# Substitutions in a minibinder against an Alphaproteobacteria acetyltransferase

The target was an acetyltransferase from Alphaproteobacteria.

Target sequence: MAVRATPSPSLKQRWQRLVQTRVWRMDIHPSARIAASALIDRTWPRGVHIAAGVVIDEEAVMLTHDLTRGMYLDTRIGANSVVGARAIILPGITVGRDCVVAPGSVVNRDVPDGTRVAGNPARVDEG

Starting binder: SSVYQQSIDILNEFLAATSSPEMKYALNLSMKNLRKLENGEEADEGDVRELIRIFKTSKDSDVRMMLDLAFDVIMAY

Computed backbone of the complex, before any changes:
Amino acid sequence: MAVRATPSPSLKQRWQRLVQTRVWRMDIHPSARIAASALIDRTWPRGVHIAAGVVIDEEAVMLTHDLTRGMYLDTRIGANSVVGARAIILPGITVGRDCVVAPGSVVNRDVPDGTRVAGNPARVDEG
Amino acid sequence: SSVYQQSIDILNEFLAATSSPEMKYALNLSMKNLRKLENGEEADEGDVRELIRIFKTSKDSDVRMMLDLAFDVIMAY
């Protein structure tokens, strides 16, 4: 029997979260769980918006700075969504509530509430 | 409590969990300066240079990660 409870945060995760919220003032809900290896773009930390119950898995990337266009953007992940391992959320994207971003996906379009997406570029994954 | 005291509390947990002499050294030096900042004093310039040296030369990714975030707190942008 597998228990799906969210694990308690590691020391590294607690250290990262303190700095993200108190120094960089990122908008991260306390219930969000972000893997220590995930990259949350601190180039534009005010553009980071991570809602309640979000899970961001190992080596995922959330970007808020579009170097190519020279833009600082708001990137949002809605409540209870899961960003799979090594997935990339491009700058300015809104992932809605209750979404699943499959591992390795590159999200270049907004993801509507309750949607599962996969691939590079990520598209609705009819599971 | 202040970001300095919250940092010290977490770094003490790191200190209790590690057997690495390099990590212990970096943690104690970081906490020394966080205590100074909590008391309204400036961080010691020599200590900060030493922490930077450890960050640049350490082969332990945990040490580098810990220090990268410690610099954010100590130097406050």

All structures and binding effects described here were computed, not measured.

## S7G+E13K

In binder helix 1, S7 lay against target W15, while E13 touched target L11 and formed a salt bridge with target R14. Under S7G+E13K, predicted affinity moved sharply downward, so the starting binder remained the working design. The variant could not be placed reliably. Lysine may have repelled target R14, and glycine may have loosened the helix.

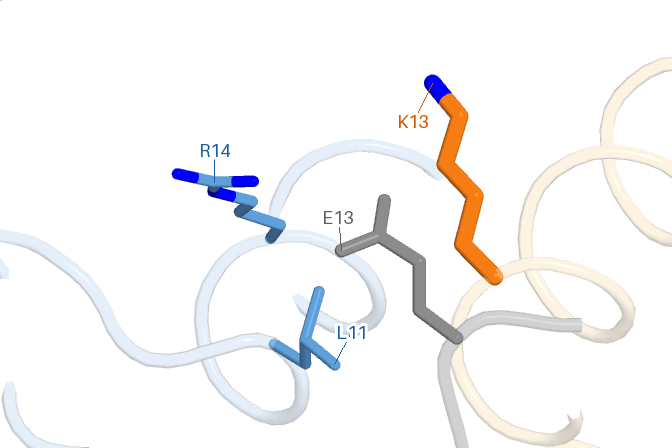
E13K beside target L11 and R14, with the old side chain gray, the new one orange and target residues blue. Each close-up shows one of several predicted models, with close polar atoms joined by dashes; the text counts only contacts that most of the models share.

## L11W+F14V+D72W

Binder L11 and F14, in helix 1, both met target W15, and F14 also reached target L11 and K12. In helix 4, D72 touched target V19, hydrogen-bonded to W24 and paired with R42. Should these substitutions be made, the prediction ran, recognition would deteriorate severely, and they were dropped. No trustworthy pose emerged, though two added tryptophans could have crowded the interface.

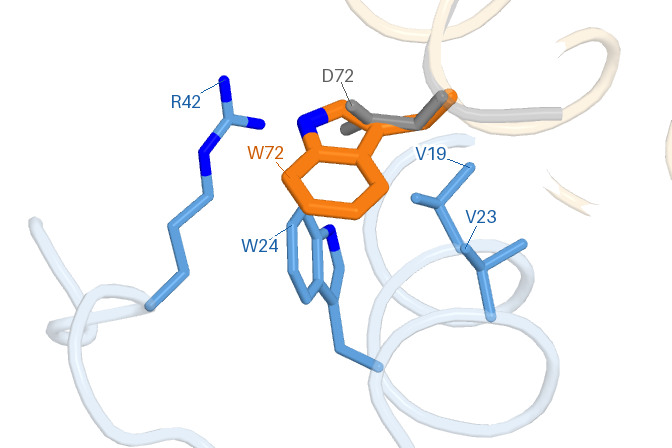
D72W, overlaid on the earlier design's pose, with target V19, V23, W24 and R42.

## S2T+I10L+D62Y

The binder's loop residue S2 grazed target R22, I10 in helix 1 rested on target R14, W15 and L18, and D62 in helix 4 paired with target K12. Compared with the working design, this variant produced much looser predicted binding and was set aside. Leucine kept isoleucine's partners, but tyrosine only brushed target K12, and packing shifted around target W15 and V19. The lost salt bridge was one plausible cost.

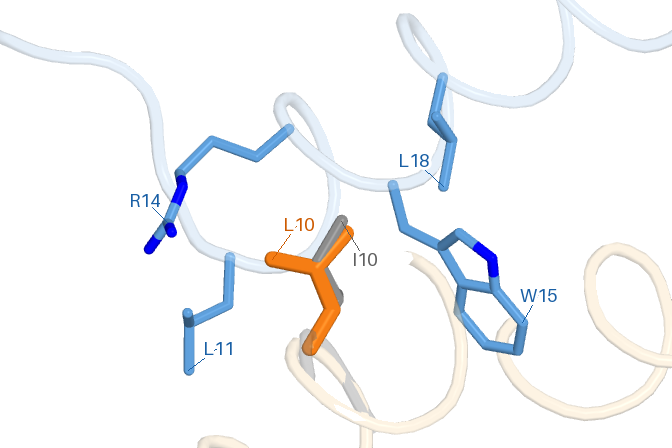
I10L among target L11, R14, W15 and L18.

## L69P+D72A

In helix 4, binder L69 covered target W15, Q16 and V19, while D72 engaged target V19, W24 and R42. With L69P+D72A, the binder was predicted to grip better, and this became the working design.

Proline retained target W15 and V19, alanine touched only target W24, and binder Y77 gained contact with target V23. Proline usually strains a helix, so alanine seemed the likelier benefit: aspartate's polar bonds may not have repaid the cost of partly burying its charge. Neither substitution was tested alone.

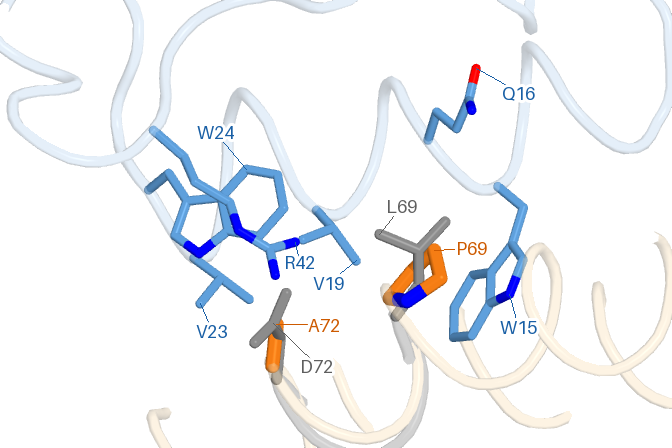
L69P+D72A with target W15, Q16, V19, V23, W24 and R42.

## M65F+P69L+Y77N

In helix 4, binder M65 leaned on target K12, and P69 on target W15 and V19. The terminal Y77 met target V23. Under these substitutions, computed affinity moved upward, and all three entered the working design.

F65 reached target K12 and A36, the restored L69 spanned target W15, Q16, V19 and W24, and N77 made no lasting contact. Broader nonpolar packing and a proline-free helix probably outweighed the lost tyrosine contact.

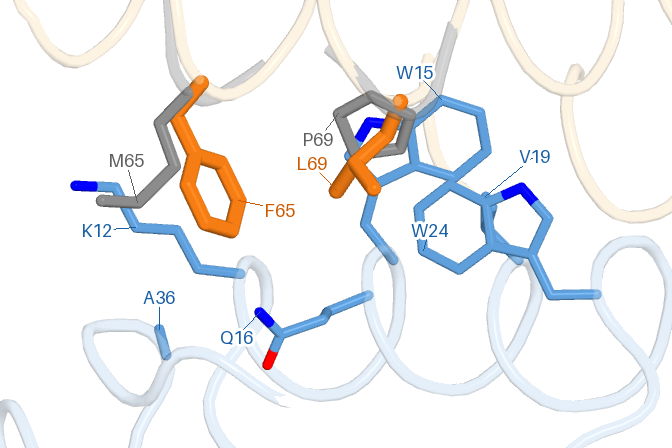
M65F+P69L with target K12, W15, Q16, V19, W24 and A36.

## I10M+E13F+M66F

Binder I10 sat on target W15 and L18, E13 paired with target R14, and M66 in helix 4 hydrogen-bonded through its backbone to target W15. Were all three replaced this way, recognition was expected to deteriorate greatly, so none was kept. M10 traded target L18 for R14, F13 touched target L11 without the salt bridge, and F66 kept the backbone bond while adding packing on target W15. The helix 1 losses may have outweighed that addition.

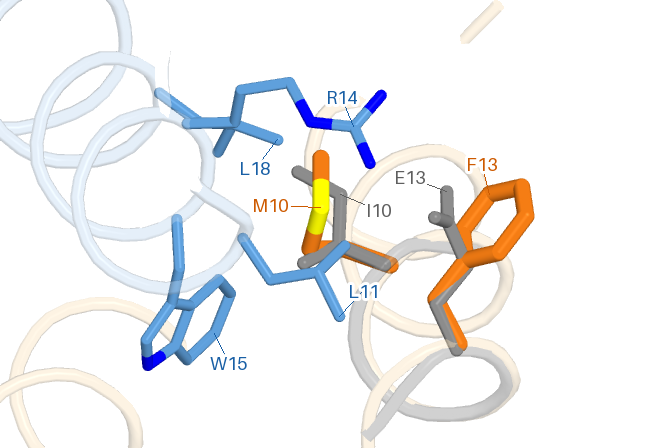
I10M+E13F facing target L11, R14, W15 and L18.

## F14V+F65Y+A72Q

Binder F14 contacted target L11, K12 and W15, F65 met target K12 and A36, and A72 touched target W24. Relative to the working design, this set produced looser modelled binding and was discarded. Y65 added a hydrogen bond to the backbone of target A36, and Q72 one to target W24. However, V14 reached only target L11, and binder D68 lost its salt bridge to target R42. The new bonds apparently did not compensate.

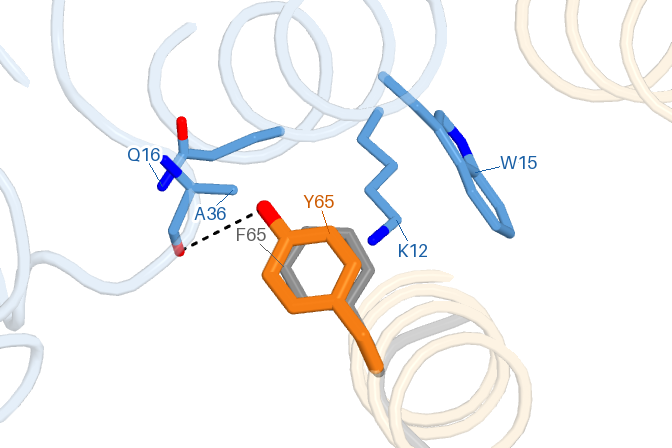
F65Y near target K12, W15, Q16 and A36.

## E13G+F65N

Binder E13 engaged target L11 and R14, and the F65 ring lay against target K12 and A36. With E13G+F65N, the predicted grip was worse, and the working design stood. Both smaller residues made only glancing contact, and the salt bridges to target R14 and K12 disappeared, as did binder Q6's hydrogen bond to target R22. Both contacting helices had probably lost support.

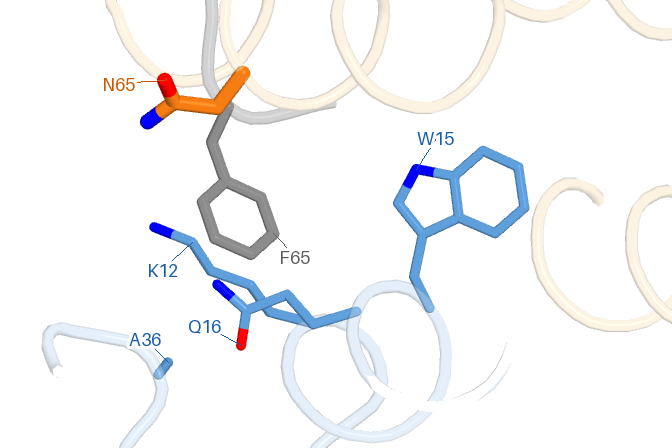
F65N alongside target K12, W15, Q16 and A36.

## Q6E+F14M+A70L

In helix 1, binder Q6 touched target L18 and hydrogen-bonded to R22, and F14 met target L11, K12 and W15. In helix 4, A70 skimmed target W15. Under these substitutions, predicted affinity hardly moved, and they were not adopted. E6 formed a salt bridge with target R22, M14 kept target L11 and W15 but lost K12, and L70 stayed marginal. The effects may have been small or offsetting.

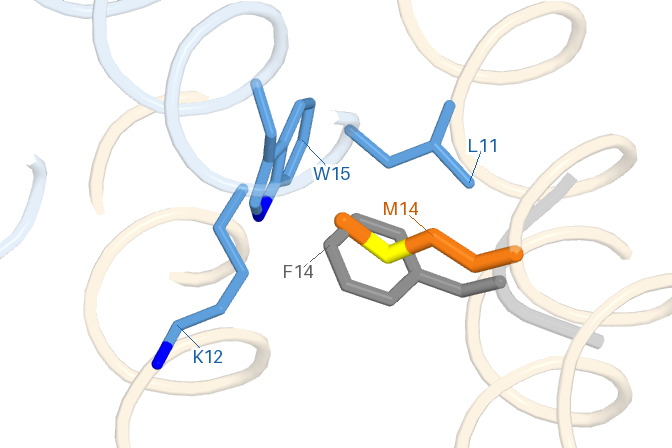
F14M with target L11, K12 and W15.

## S2D+L11S+E13W

Binder S2 lay at the fringe of target R22, binder L11 pressed on target W15, and E13 paired with target R14. Should this set be introduced, recognition was predicted to deteriorate steeply, and it went no further. D2 remained peripheral, S11 scarcely reached target W15, and W13 touched target L11 but could form no salt bridge. Losing both nonpolar cover and a charge pair likely explained the drop.

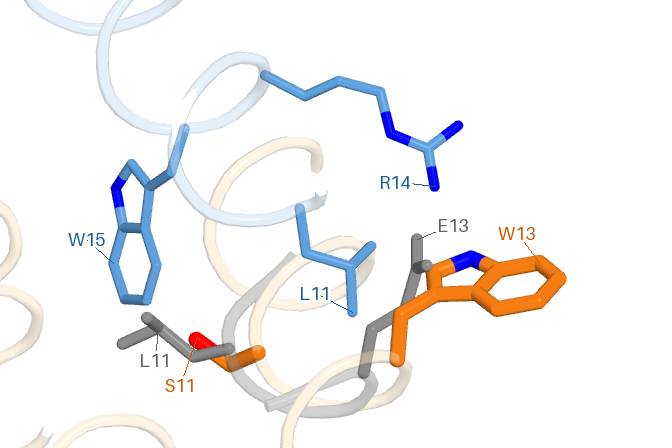
Binder L11S+E13W opposite target L11, R14 and W15.

## L11H+E13I+A70R

Binder L11 and, faintly, A70 touched target W15, while E13 met target L11 and R14. Set against the working design, the variant produced far looser computed binding and was rejected. Its pose was too uncertain to read contacts from. Isoleucine could not pair with target R14, and histidine and arginine may have been too polar for the surroundings of target W15.

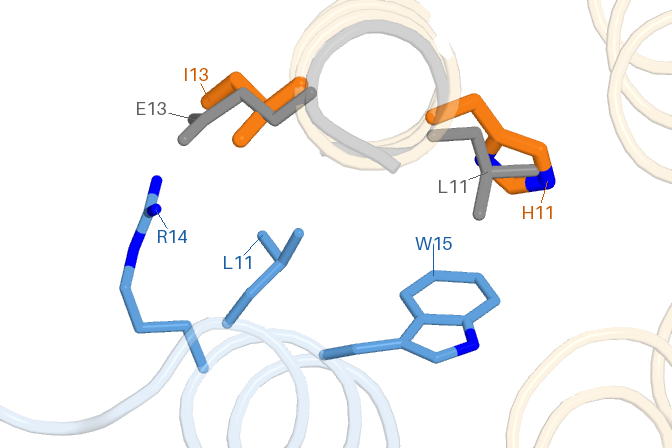
Binder L11H+E13I, overlaid on the earlier design's pose, with target L11, R14 and W15.

## E42K+A43P+K56E

Binder E42 and A43 sat in a loop and K56 in helix 3, none in sustained contact with the target. With these substitutions, the binder was expected to grip about the same, and the working design was unchanged. The replacements also stayed clear of the target, which probably explained why even charge reversals mattered little.

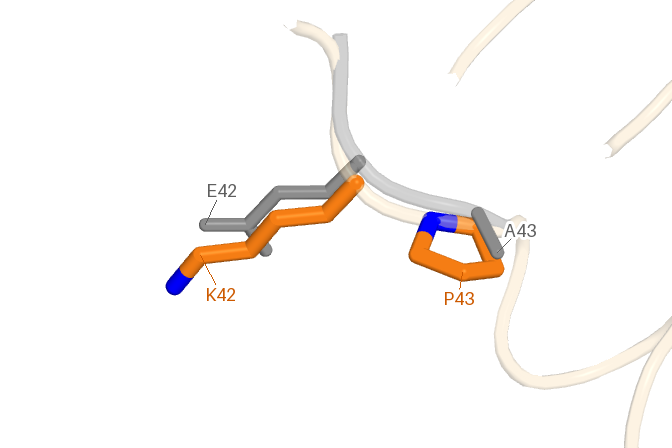
E42K+A43P, with no target residue close enough to draw.

## F14Y+V73Y

Binder F14 and V73, the latter in helix 4, both bordered target W15. Under F14Y+V73Y, modelled affinity moved downward, and the pair was dropped. Y14 retained only target L11 and K12, while Y73 met target V23 instead. Neither touched target W15, suggesting that the larger, more polar side chains fitted poorly around its ring.

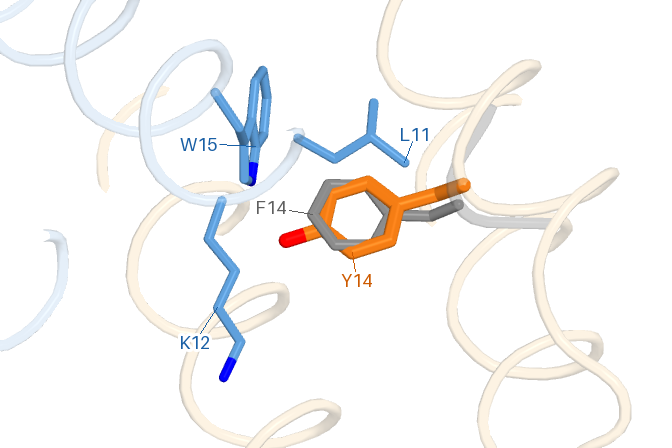
F14Y beside target L11, K12 and W15.

## S7A+F14M

Binder S7 and F14 both touched target W15 from helix 1. Were S7A+F14M made, recognition was predicted to continue essentially unaltered, and neither was carried forward. Both new residues kept that contact, although M14 lost target K12. Alanine's similar size may have let it stand in for serine.

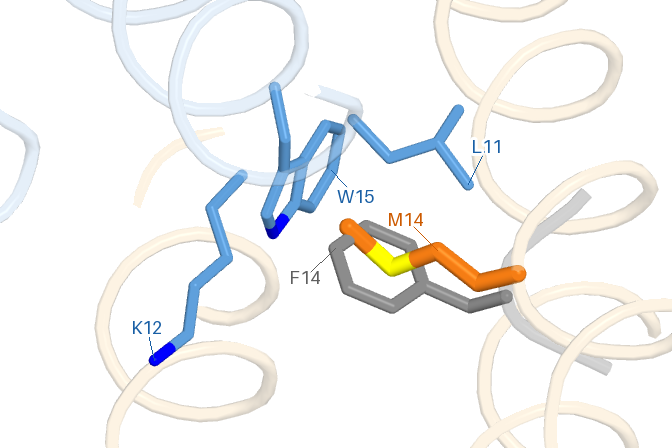
F14M near target L11, K12 and W15.

## I10T+F65N

Binder I10 spanned target W15 and L18, and F65 spanned target K12 and A36. Compared with the working design, I10T+F65N produced looser predicted binding and was not kept. T10 held only target W15, and N65 had no persistent partner. These smaller, polar residues probably supplied too little nonpolar surface.

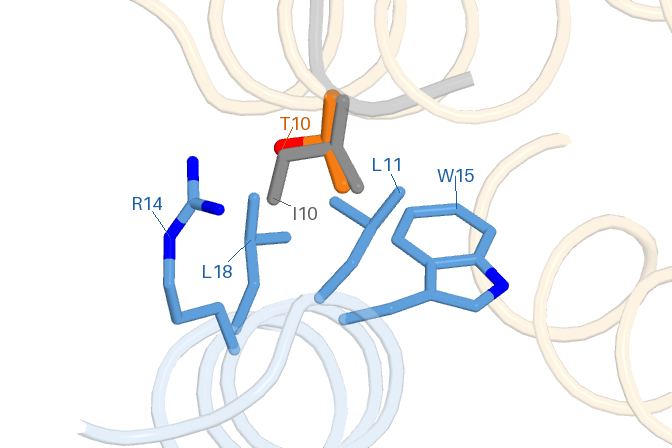
I10T with target L11, R14, W15 and L18.

## F14I+L69A

Binder F14 lay on target L11, K12 and W15, and L69 on target W15, Q16, V19 and W24. With F14I+L69A, the computed grip was far worse, so both original residues stayed. I14 lost target K12, and A69 lost target Q16 and W24. Since methionine at position 14 had given up the same contact at little apparent cost, shortening L69 was the stronger suspect, though isoleucine's branching could also have hurt.

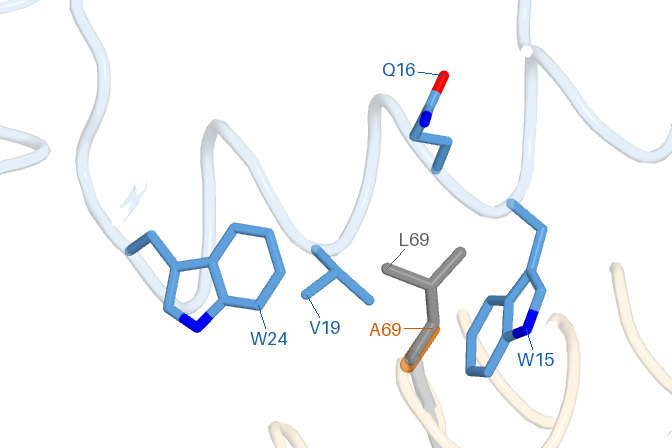
L69A facing target W15, Q16, V19 and W24.

## Q6W+I10R+M66W

Binder Q6 met target L18 and R22, I10 covered target W15 and L18, and the M66 backbone bonded to target W15. Under these substitutions, predicted affinity fell a long way, and they were discarded. No dependable pose was obtained. Arginine may have put charge on a nonpolar patch near target R14, and the tryptophans may have been too bulky.

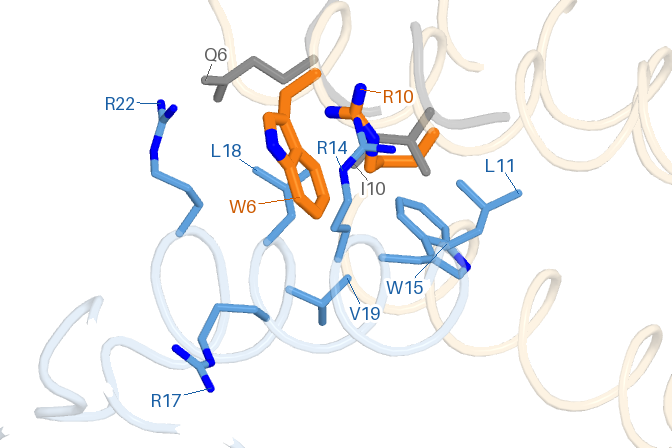
Q6W+I10R, overlaid on the earlier design's pose, with target residues including R14, W15, L18 and R22.

## F14M+K36L+E42K

Binder F14 touched target L11, K12 and W15, whereas K36 in helix 2 and the loop residue E42 had no regular target partner. Should all three be substituted this way, recognition was expected to continue much as before, and the working design was retained. M14 again held target L11 and W15, and the other two stayed off the interface. Methionine's flexible nonpolar chain seemed an adequate substitute for the ring.

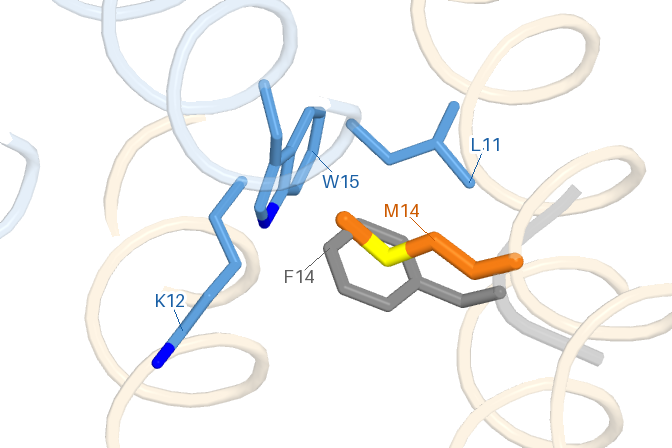
F14M against target L11, K12 and W15.

## The final design: M65F+D72A+Y77N

The best design came from L69P+D72A followed by M65F+P69L+Y77N, which returned position 69 to leucine. It was predicted to bind far better than the start, with a confidently modelled interface.

Final binder: SSVYQQSIDILNEFLAATSSPEMKYALNLSMKNLRKLENGEEADEGDVRELIRIFKTSKDSDVRFMLDLAFAVIMAN

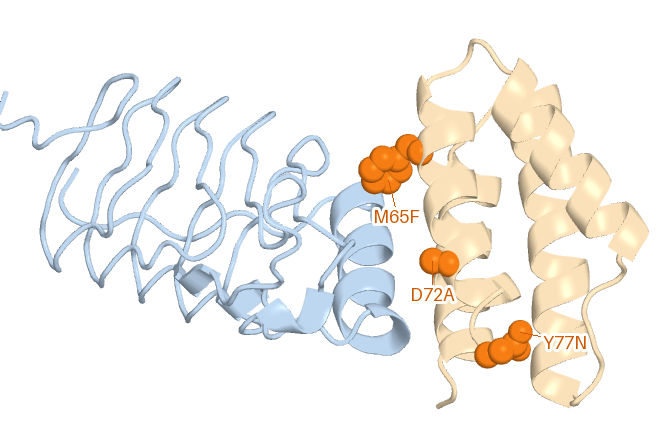
The final complex, with the target pale blue, the binder pale orange and side chains that differ from the start as orange spheres.

## What this target wanted from a binder

The predictions favored nonpolar packing around target W15 from binder helices 1 and 4, with acidic residues meeting the nearby positive charges. Because substitutions always came in groups, the preferences at single positions were inferences.

On binder helix 1, that meant serine or alanine at 7, isoleucine at 10, leucine at 11 and phenylalanine or methionine at 14. On helix 4, it meant phenylalanine at 65, methionine at 66, leucine at 69, a small alanine at 72 and valine at 73. Around this core, binder E13, D62 and D68 paired with target R14, K12 and R42 respectively, and either glutamine or glutamate at binder position 6 suited target R22.

The predictions disfavored every variant that replaced binder I10, L11 or E13. They also argued against asparagine at 65, alanine at 69, valine, isoleucine or tyrosine at 14, and bulky aromatics at 62, 66, 72 or 73. Added hydrogen bonds did not guarantee tighter modelled binding, and substitutions away from the interface made little difference.